Researcher: The target is the head-to-tail stopper of a Halorubrum tailed virus: MIPNRWTHRLTVERETDSAGTDEYGQPLPGGSETVIGDEPVRYRPESTEYVRTETVERVQRAATVVTRGHLFGELQEGDTLELTPLGGGTTISDVEVVGVEPQYGRHKRPTSLVIEVDGV

The starting design is an 82-residue minibinder: QSILLQFIDENAYKFKKLFDKYDLDIEPAAANAWDFVEALGKGDSVEEALEKFKEVDKYYYDDPNKNVEILRKIYEDYLASQ

The two are predicted to dock like this:
């Protein structure tokens, strides 16, 4: 698929153990590392959908990030996401991975991932 | 660099038409062409951009060189149509 379906760039940060000590021997705070950088993704914000039945029902849909499948196994619970709109605008930070749902087309390996995120 | 990215965004429909013309039916490969387009926009050579495409695309296919050659052909035809 050509890029016009992507909405954001994804950066994924992961907490690391303490980075050592400063010049005075005091422990530095635990750092973070970038495990995925500048990945094109589609961000689907949290939404409400109305399902038409005999009565109208309101369904809440969680926020998700749809990525390419080669990231399968690269993400873990507790990773934090940063989402930067491709067209410009406010970066969404401190987004947390809650779950990863691989999607398979006709391949044995995932073609895309649907990532459930904490909407903060 | 930003001018080239803007050009690519403005021509995304033409790229999609070229993919459809060559029956690039491999949905992951079409999505992975993003890395090729972005590398070109950042000033990489065609060969560098194709390599960045291949590094992602090889995850999905046993013979990624086939898709590299298809993408190269698509891009060459695009240039000739300018």
């Amino acid at each position: 698929m050509i890029p016009n379906r992507w909405t954001h760039r994804l950066t994924v940060e992961r907490e690391t153990d303490s980075a050592g000590t400063d010049e005075y021997g005091q422990p530095l705070p635990g750092g973070s590392e970038t495990v995925i950088g500048d990945e094109p993704v589609r961000y689907r914000p949290e939404s409400t959908e109305y399902v038409r039945t005999e009565t109208v029902e309101r369904v809440q849909r969680a926020a998700t990030v749809v990525t390419r499948g080669h990231l399968f196994g690269e993400l873990q619970e507790g990773d934090t996401l940063e989402l930067t709109p491709l067209g410009g605008g406010t970066t969404i930070s401190d987004v947390e991975v809650v779950g990863v749902e691989p999607q398979y087309g006709r391949h044995k390996r995932p073609t895309s991932l649907v990532i459930e995120v904490d909407g903060v | 660099q930003s001018i080239l990215l803007q050009f690519i965004d403005e021509n995304a429909y033409k790229f999609k038409k070229l993919f459809d013309k060559y029956d690039l039916d491999i949905e992951p490969a079409a999505a992975n062409a993003w890395d090729f387009v972005e590398a070109l926009g950042k000033g990489d050579s065609v060969e560098e951009a194709l390599e960045k495409f291949k590094e992602v695309d090889k995850y999905y296919y046993d013979d990624p060189n086939k898709n590299v050659e298809i993408l190269r052909k698509i891009y060459e035809d695009y240039l000739a149509s300018q």

Where do they meet?

Modeller: On the binder's second helix, Trp34 rests against target Pro3, Trp6, Pro40 and Leu86, while Asp35 and Glu38 pair with target Arg68 and Arg9. On its third helix, Tyr59 and Tyr60 cover target Gly69 and His70. All structures and outcomes here are computed, so they are plausible guesses rather than measurements.

Researcher: The first trial swaps binder alanine 29 to valine, at a second-helix position with no stable target contact. Could you tell me whether that is likely to hurt the interaction?

Modeller: No, it is predicted to help, and becomes the running best. Val29 makes no stable contact either, but binder Asp23 gains a salt bridge to target Arg106, and binder Trp34 leaves target Pro3. Any benefit seems indirect.

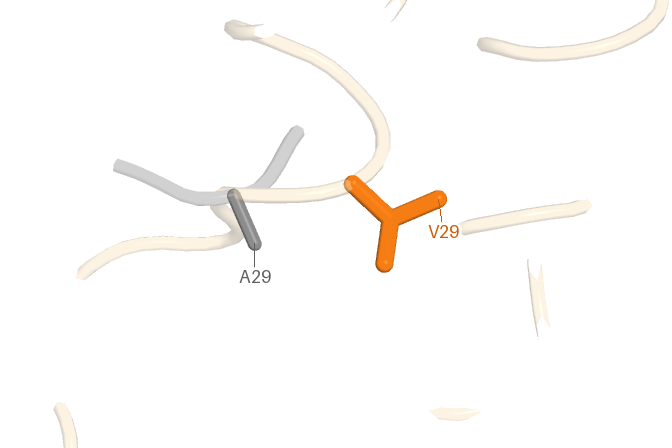
Alanine 29 to valine, with the old side chain gray and the new orange; target residues, otherwise blue, are too distant to appear. These views use one predicted model apiece and draw its polar contacts as dashes; the description keeps to bonds found in a majority of the models.

Researcher: Next come alanine 30 to tryptophan and tyrosine 59 to asparagine. Ala30 has no lasting contact, while Tyr59 lies against target Gly69, His70 and Arg109, with backbone hydrogen bonds. Is this bad news for predicted binding?

Modeller: Yes, very bad news, and no reliable pose emerges. Losing the tyrosine ring is a plausible cause, though the bulky tryptophan could also contribute.

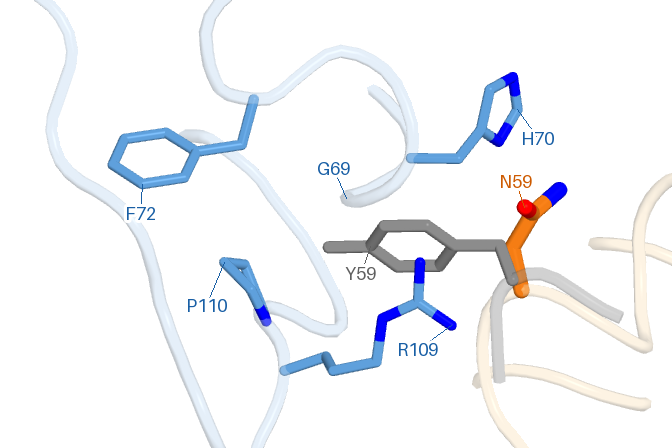
Tyrosine 59 to asparagine, beside target Gly69, His70 and Arg109.

Researcher: Take glutamate 10 to isoleucine with tyrosine 61 to histidine. Glu10, on the first helix, has no regular partner, and the loop residue Tyr61 grazes target Arg109. Is this variant expected to keep, gain or lose binding?

Modeller: It is expected to gain, and both swaps carry forward. Ile10 settles against target Ile2, while His61 makes no lasting contact. The new hydrophobic pairing may explain the gain, but neither swap is tested alone.

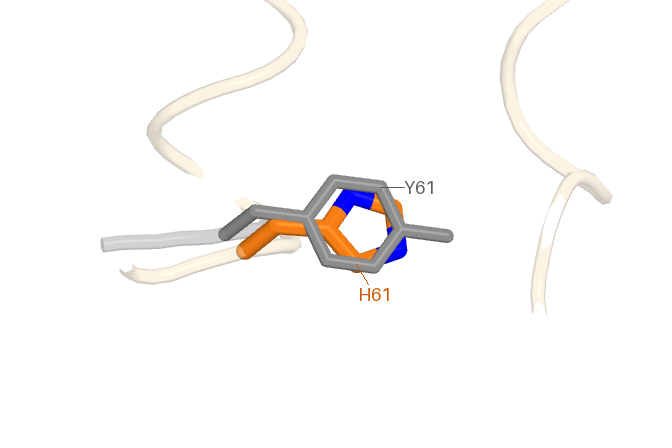
Tyrosine 61 to histidine, with no target residue near enough to draw.

Researcher: Binder Tyr60 hydrogen-bonds to the backbone of target Gly69 and His70. Does tyrosine 60 to valine improve modelled binding, or is it a liability?

Modeller: It is a large predicted liability. Val60 lies against target His107 instead. Valine is short and has no hydroxyl, so it presumably cannot replace the tyrosine's bonds.

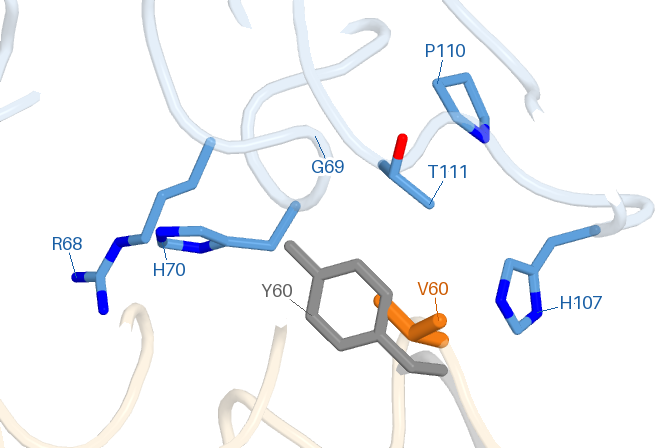
Tyrosine 60 to valine, with target Gly69, His70 and His107.

Researcher: Now aspartate 25 to valine, glutamate 27 to glutamine, glutamate 38 to lysine and tyrosine 59 to isoleucine. Asp25 hydrogen-bonds to target His107, Glu27 has no stable partner, Glu38 pairs with target Arg9, and Tyr59 covers target Gly69, His70, Arg109 and Pro110. Does this variant enhance predicted binding?

Modeller: No, it sharply reduces predicted binding, leaving no dependable pose. Removing acids beside an arginine-rich surface could be responsible, as could losing the ring.

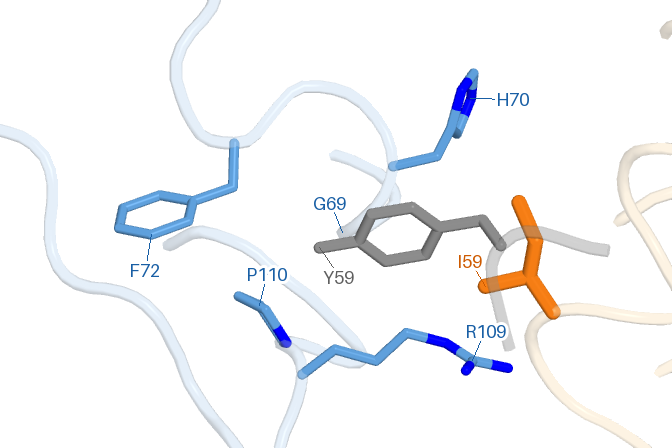
Tyrosine 59 to isoleucine, with target Gly69, His70, Arg109 and Pro110.

Researcher: Consider glutamine 6 to isoleucine, aspartate 9 to isoleucine, asparagine 32 to glutamate and glutamate 38 to tyrosine. Gln6 touches target Ile2, Asn32 hydrogen-bonds to target Arg68, and the two acids pair with target Arg5 and Arg9. Is the computed effect on affinity enhancing, neutral or detrimental?

Modeller: Strongly detrimental in the prediction. The binder cannot be placed with confidence. Two salt-bridging acids disappear, which probably matters, although the four swaps cannot be separated.

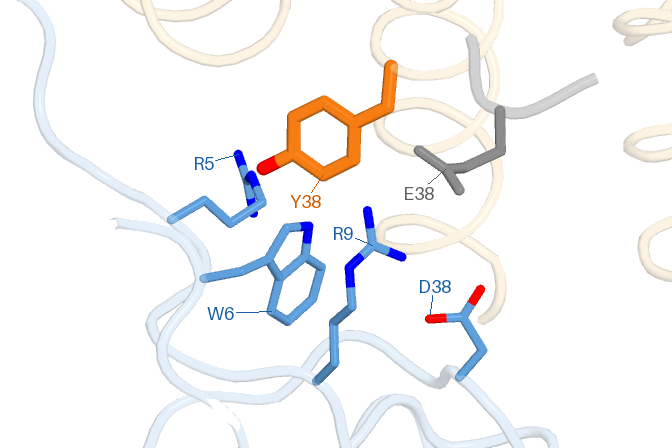
Glutamate 38 to tyrosine, overlaid on the earlier design's pose, near target Arg9 and Asp38.

Researcher: Another trial combines proline 28 to asparagine, glutamate 55 to alanine, lysine 58 to glutamate and lysine 73 to methionine. Lys58 brushes target Arg109, and the others have no consistent contact. Is that likely to hurt the interaction?

Modeller: No, it is predicted to help, and all four join the running best. Asn28 hydrogen-bonds to target His107, Glu58 still only brushes Arg109, and the other two remain unengaged. Binder Gln6 and Asp20 gain bonds to target Asn4 and Arg106, while contacts from binder Ala31 to target Arg68 and binder Tyr59 to target Pro110 lapse. The added polar contacts may outweigh those losses, but no single swap earns the credit.

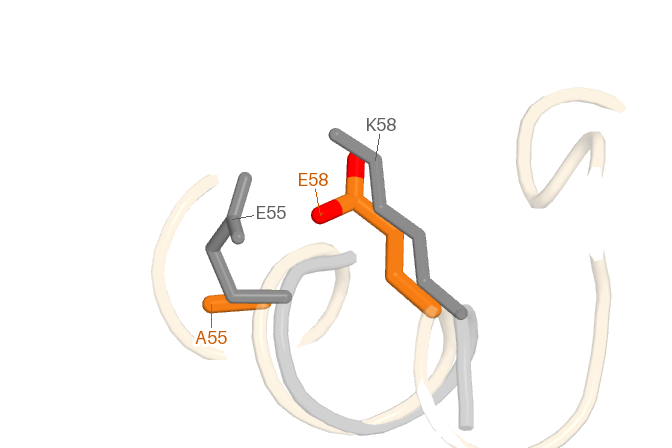
Lysine 58 to glutamate and glutamate 55 to alanine, with no target residue in drawing range.

Researcher: What about glutamine 6 to asparagine with glutamate 38 to lysine? Gln6 hydrogen-bonds to target Asn4, and Glu38 pairs with target Arg9. Is that bad news for modelled binding?

Modeller: Yes, the prediction is far worse. The shorter Asn6 only skims target Pro3 and Asn4, and binder Lys38 pairs with target Asp38 instead. That new salt bridge apparently cannot make up for the bonds given up.

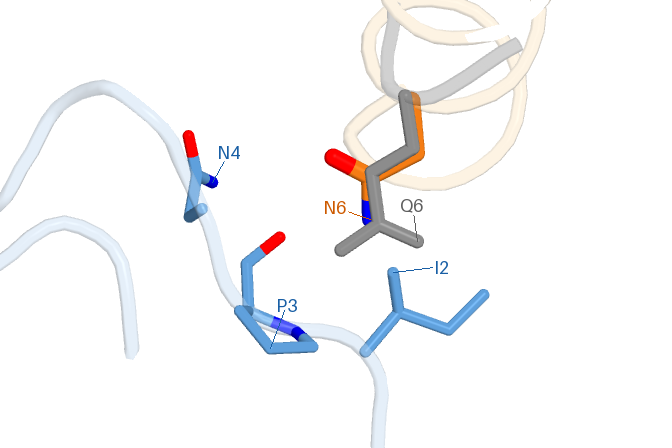
Glutamine 6 to asparagine, beside target Ile2, Pro3 and Asn4.

Researcher: Binder Asn67, on the fourth helix, has no persistent target contact. Is asparagine 67 to serine expected to keep, gain or lose binding?

Modeller: It is expected to gain, and the swap is kept. Ser67 is equally unengaged. Elsewhere, binder Asn28 meets target Thr111, and binder Tyr60 adds packing against target Gly69 and a hydrogen bond to His70. Binder Leu24, Asn32 and Tyr59 lose hydrogen bonds, however, so the contacts offer no clear explanation.

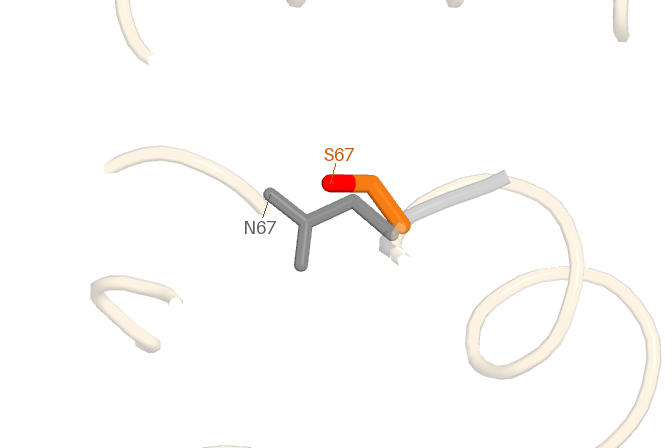
Asparagine 67 to serine, with no target residue close enough to show.

Researcher: The binder's loop residue Asp25 now just grazes target Thr111. Does aspartate 25 to tyrosine improve predicted binding, or is it a liability?

Modeller: Neither; it is predicted to be about neutral, so the running best stands. Tyr25 rests against target His107 and hydrogen-bonds to it, but binder Asp23 and Tyr60 lose their bonds to target Arg106 and Arg109. The changes may cancel.

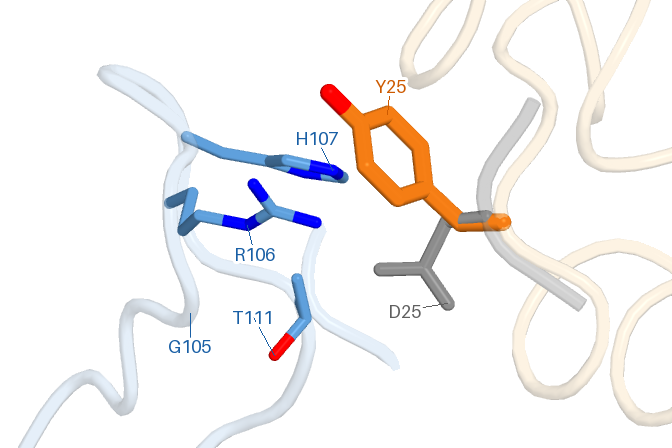
Aspartate 25 to tyrosine, with target Arg106, His107 and Thr111.

Researcher: Next are aspartate 23 to proline, glutamate 27 to methionine, alanine 31 to phenylalanine and tyrosine 59 to glycine. The acids pair with target Arg106 and Arg5, Ala31 nestles against target Arg5 and Trp6, and Tyr59 covers target Gly69 and His70. Does this variant enhance computed binding?

Modeller: No, computed binding falls steeply, with no trustworthy pose. The acids and the tyrosine ring are gone, and phenylalanine may crowd the space alanine fits. Any of these could contribute.

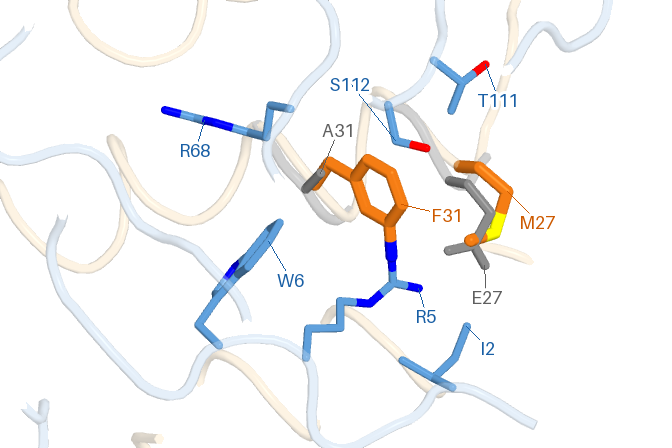
Alanine 31 to phenylalanine and glutamate 27 to methionine, near target Arg5, Trp6 and Arg68.

Researcher: Binder Trp34 sits against target Trp6, Arg9, Pro40 and Leu86. How would you classify tryptophan 34 to tyrosine for predicted affinity: enhancing, neutral or detrimental?

Modeller: Detrimental, as modelled. Tyr34 keeps target Trp6 and Pro40 and hydrogen-bonds to Arg9, but no longer reaches Leu86. This largely hydrophobic patch seems to favor the broader ring over an added hydrogen bond.

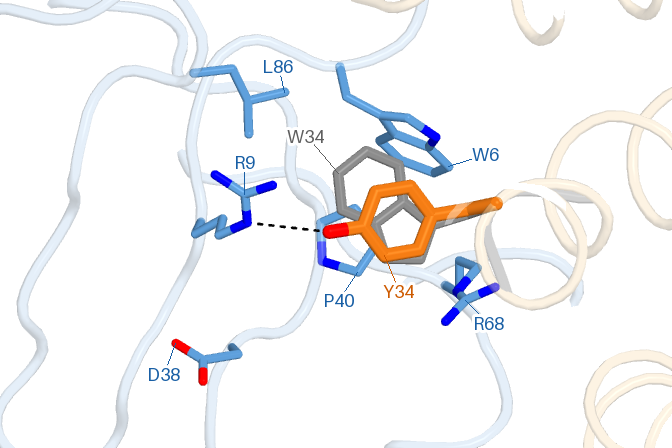
Tryptophan 34 to tyrosine, among target Trp6, Arg9, Pro40 and Leu86.

Researcher: Binder Leu5 and Leu24 lightly touch target Trp6 and Arg106, respectively. Are leucine 5 to phenylalanine and leucine 24 to tyrosine together likely to hurt the interaction?

Modeller: Yes, they are predicted to hurt it. Phe5 presses against target Arg5 and Trp6, while Tyr24 only skims target Arg106 and His107. Binder Asn28, Trp34 and Tyr60 lose contact with target Thr111, Arg9 and Arg109, respectively, so the added bulk may shift the binder.

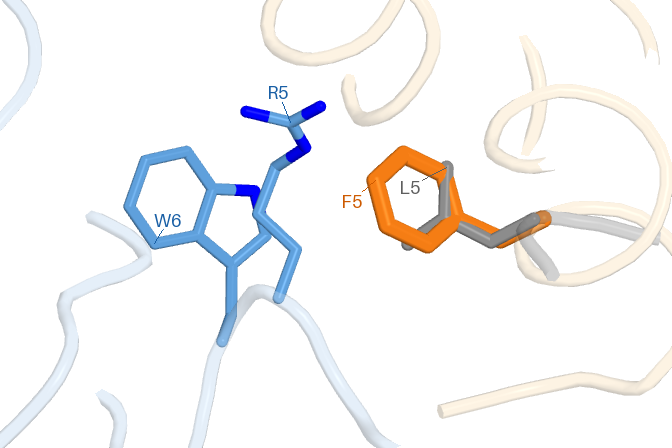
Leucine 5 to phenylalanine, beside target Arg5 and Trp6.

Researcher: Take tryptophan 34 to methionine with aspartate 35 to proline. Trp34 covers that same patch, and Asp35 pairs with target Arg68. Is this bad news for predicted binding?

Modeller: Yes, very bad news, and no convincing pose remains. The ring and the acid both go, and proline may also distort the second helix.

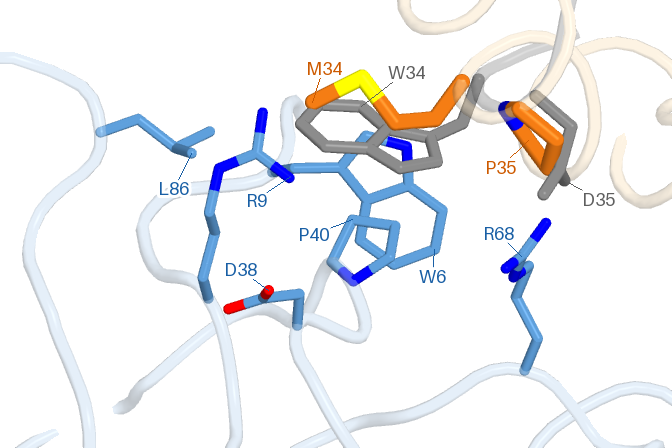
Tryptophan 34 to methionine and aspartate 35 to proline, with target Trp6, Pro40, Arg68 and Leu86.

Researcher: The binder's loop residue Asp62 forms a salt bridge with target Arg109. Is aspartate 62 to glutamate expected to keep, gain or lose binding?

Modeller: It is expected to keep it, and the running best is unchanged. Glu62 has no steady partner, while binder Asn32 regains its hydrogen bond to target Arg68. The loop's salt bridge may be dispensable, or its loss offset.

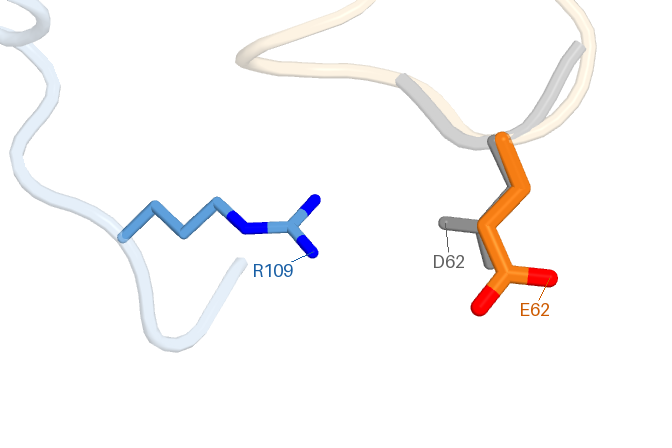
Aspartate 62 to glutamate, near target Arg109.

Researcher: Now glutamine 1 to valine, leucine 24 to alanine, alanine 30 to leucine and glutamate 38 to aspartate. Gln1 rests on target Asn4, Leu24 and Ala30 graze target Arg106 and Arg5, and Glu38 pairs with target Arg9. Does the set improve modelled binding, or is it a liability?

Modeller: It is a predicted liability. Val1 loses its contact, while Ala24 and Leu30 remain marginal. Binder Asp38 loses the salt bridge yet stays near the like charge of target Asp38, which binder Lys42 now pairs with. The shorter acid probably cannot reach Arg9, though the other swaps may share the blame.

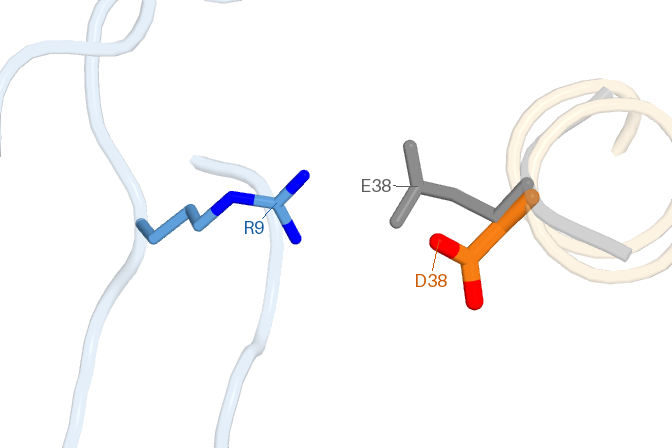
Glutamate 38 to aspartate, beside target Arg9.

Researcher: Which design is best overall?

Modeller: The one carrying Ile10, Asn28, Val29, Ala55, Glu58, His61, Ser67 and Met73. It is predicted to be far better than the start, with a confidently modelled interface: QSILLQFIDINAYKFKKLFDKYDLDIENVAANAWDFVEALGKGDSVEEALEKFKAVDEYYHDDPNKSVEILRMIYEDYLASQ

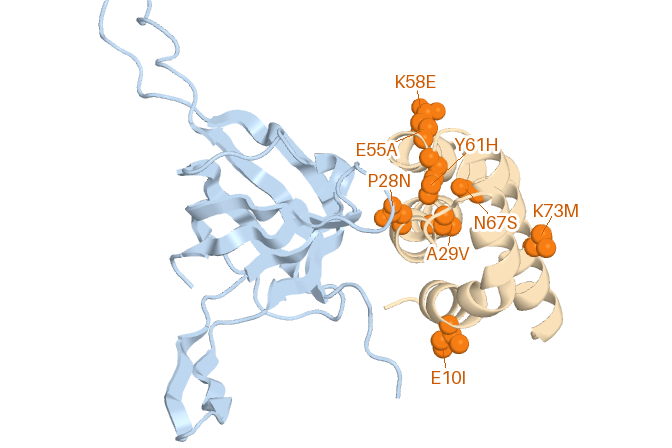
The final complex, with the target pale blue, the binder pale orange and side chains changed from the start as orange spheres.

Researcher: What does this target want from a binder?

Modeller: The predictions favor two aromatic anchors: tryptophan at binder position 34, against target Trp6, Pro40 and Leu86, and tyrosines at 59 and 60, over target Gly69 and His70. Single swaps support Trp34 and Tyr60, whereas Tyr59 changes only alongside other residues.

Around these, combined swaps suggest keeping acids opposite the target's arginines: binder Asp9 and Glu27 for Arg5, Asp23 for Arg106, Asp35 for Arg68, and Glu38, with its full reach, for Arg9. More tentatively, the predictions favor glutamine at binder position 6, a hydrophobic residue at 10 and a small one at 31. They disfavor shrinking the anchors, stripping those acids or placing proline in the middle of the second helix. Extra contacts at the rim guarantee nothing, while modest swaps away from the interface, as at 29 and 67, can improve predicted binding.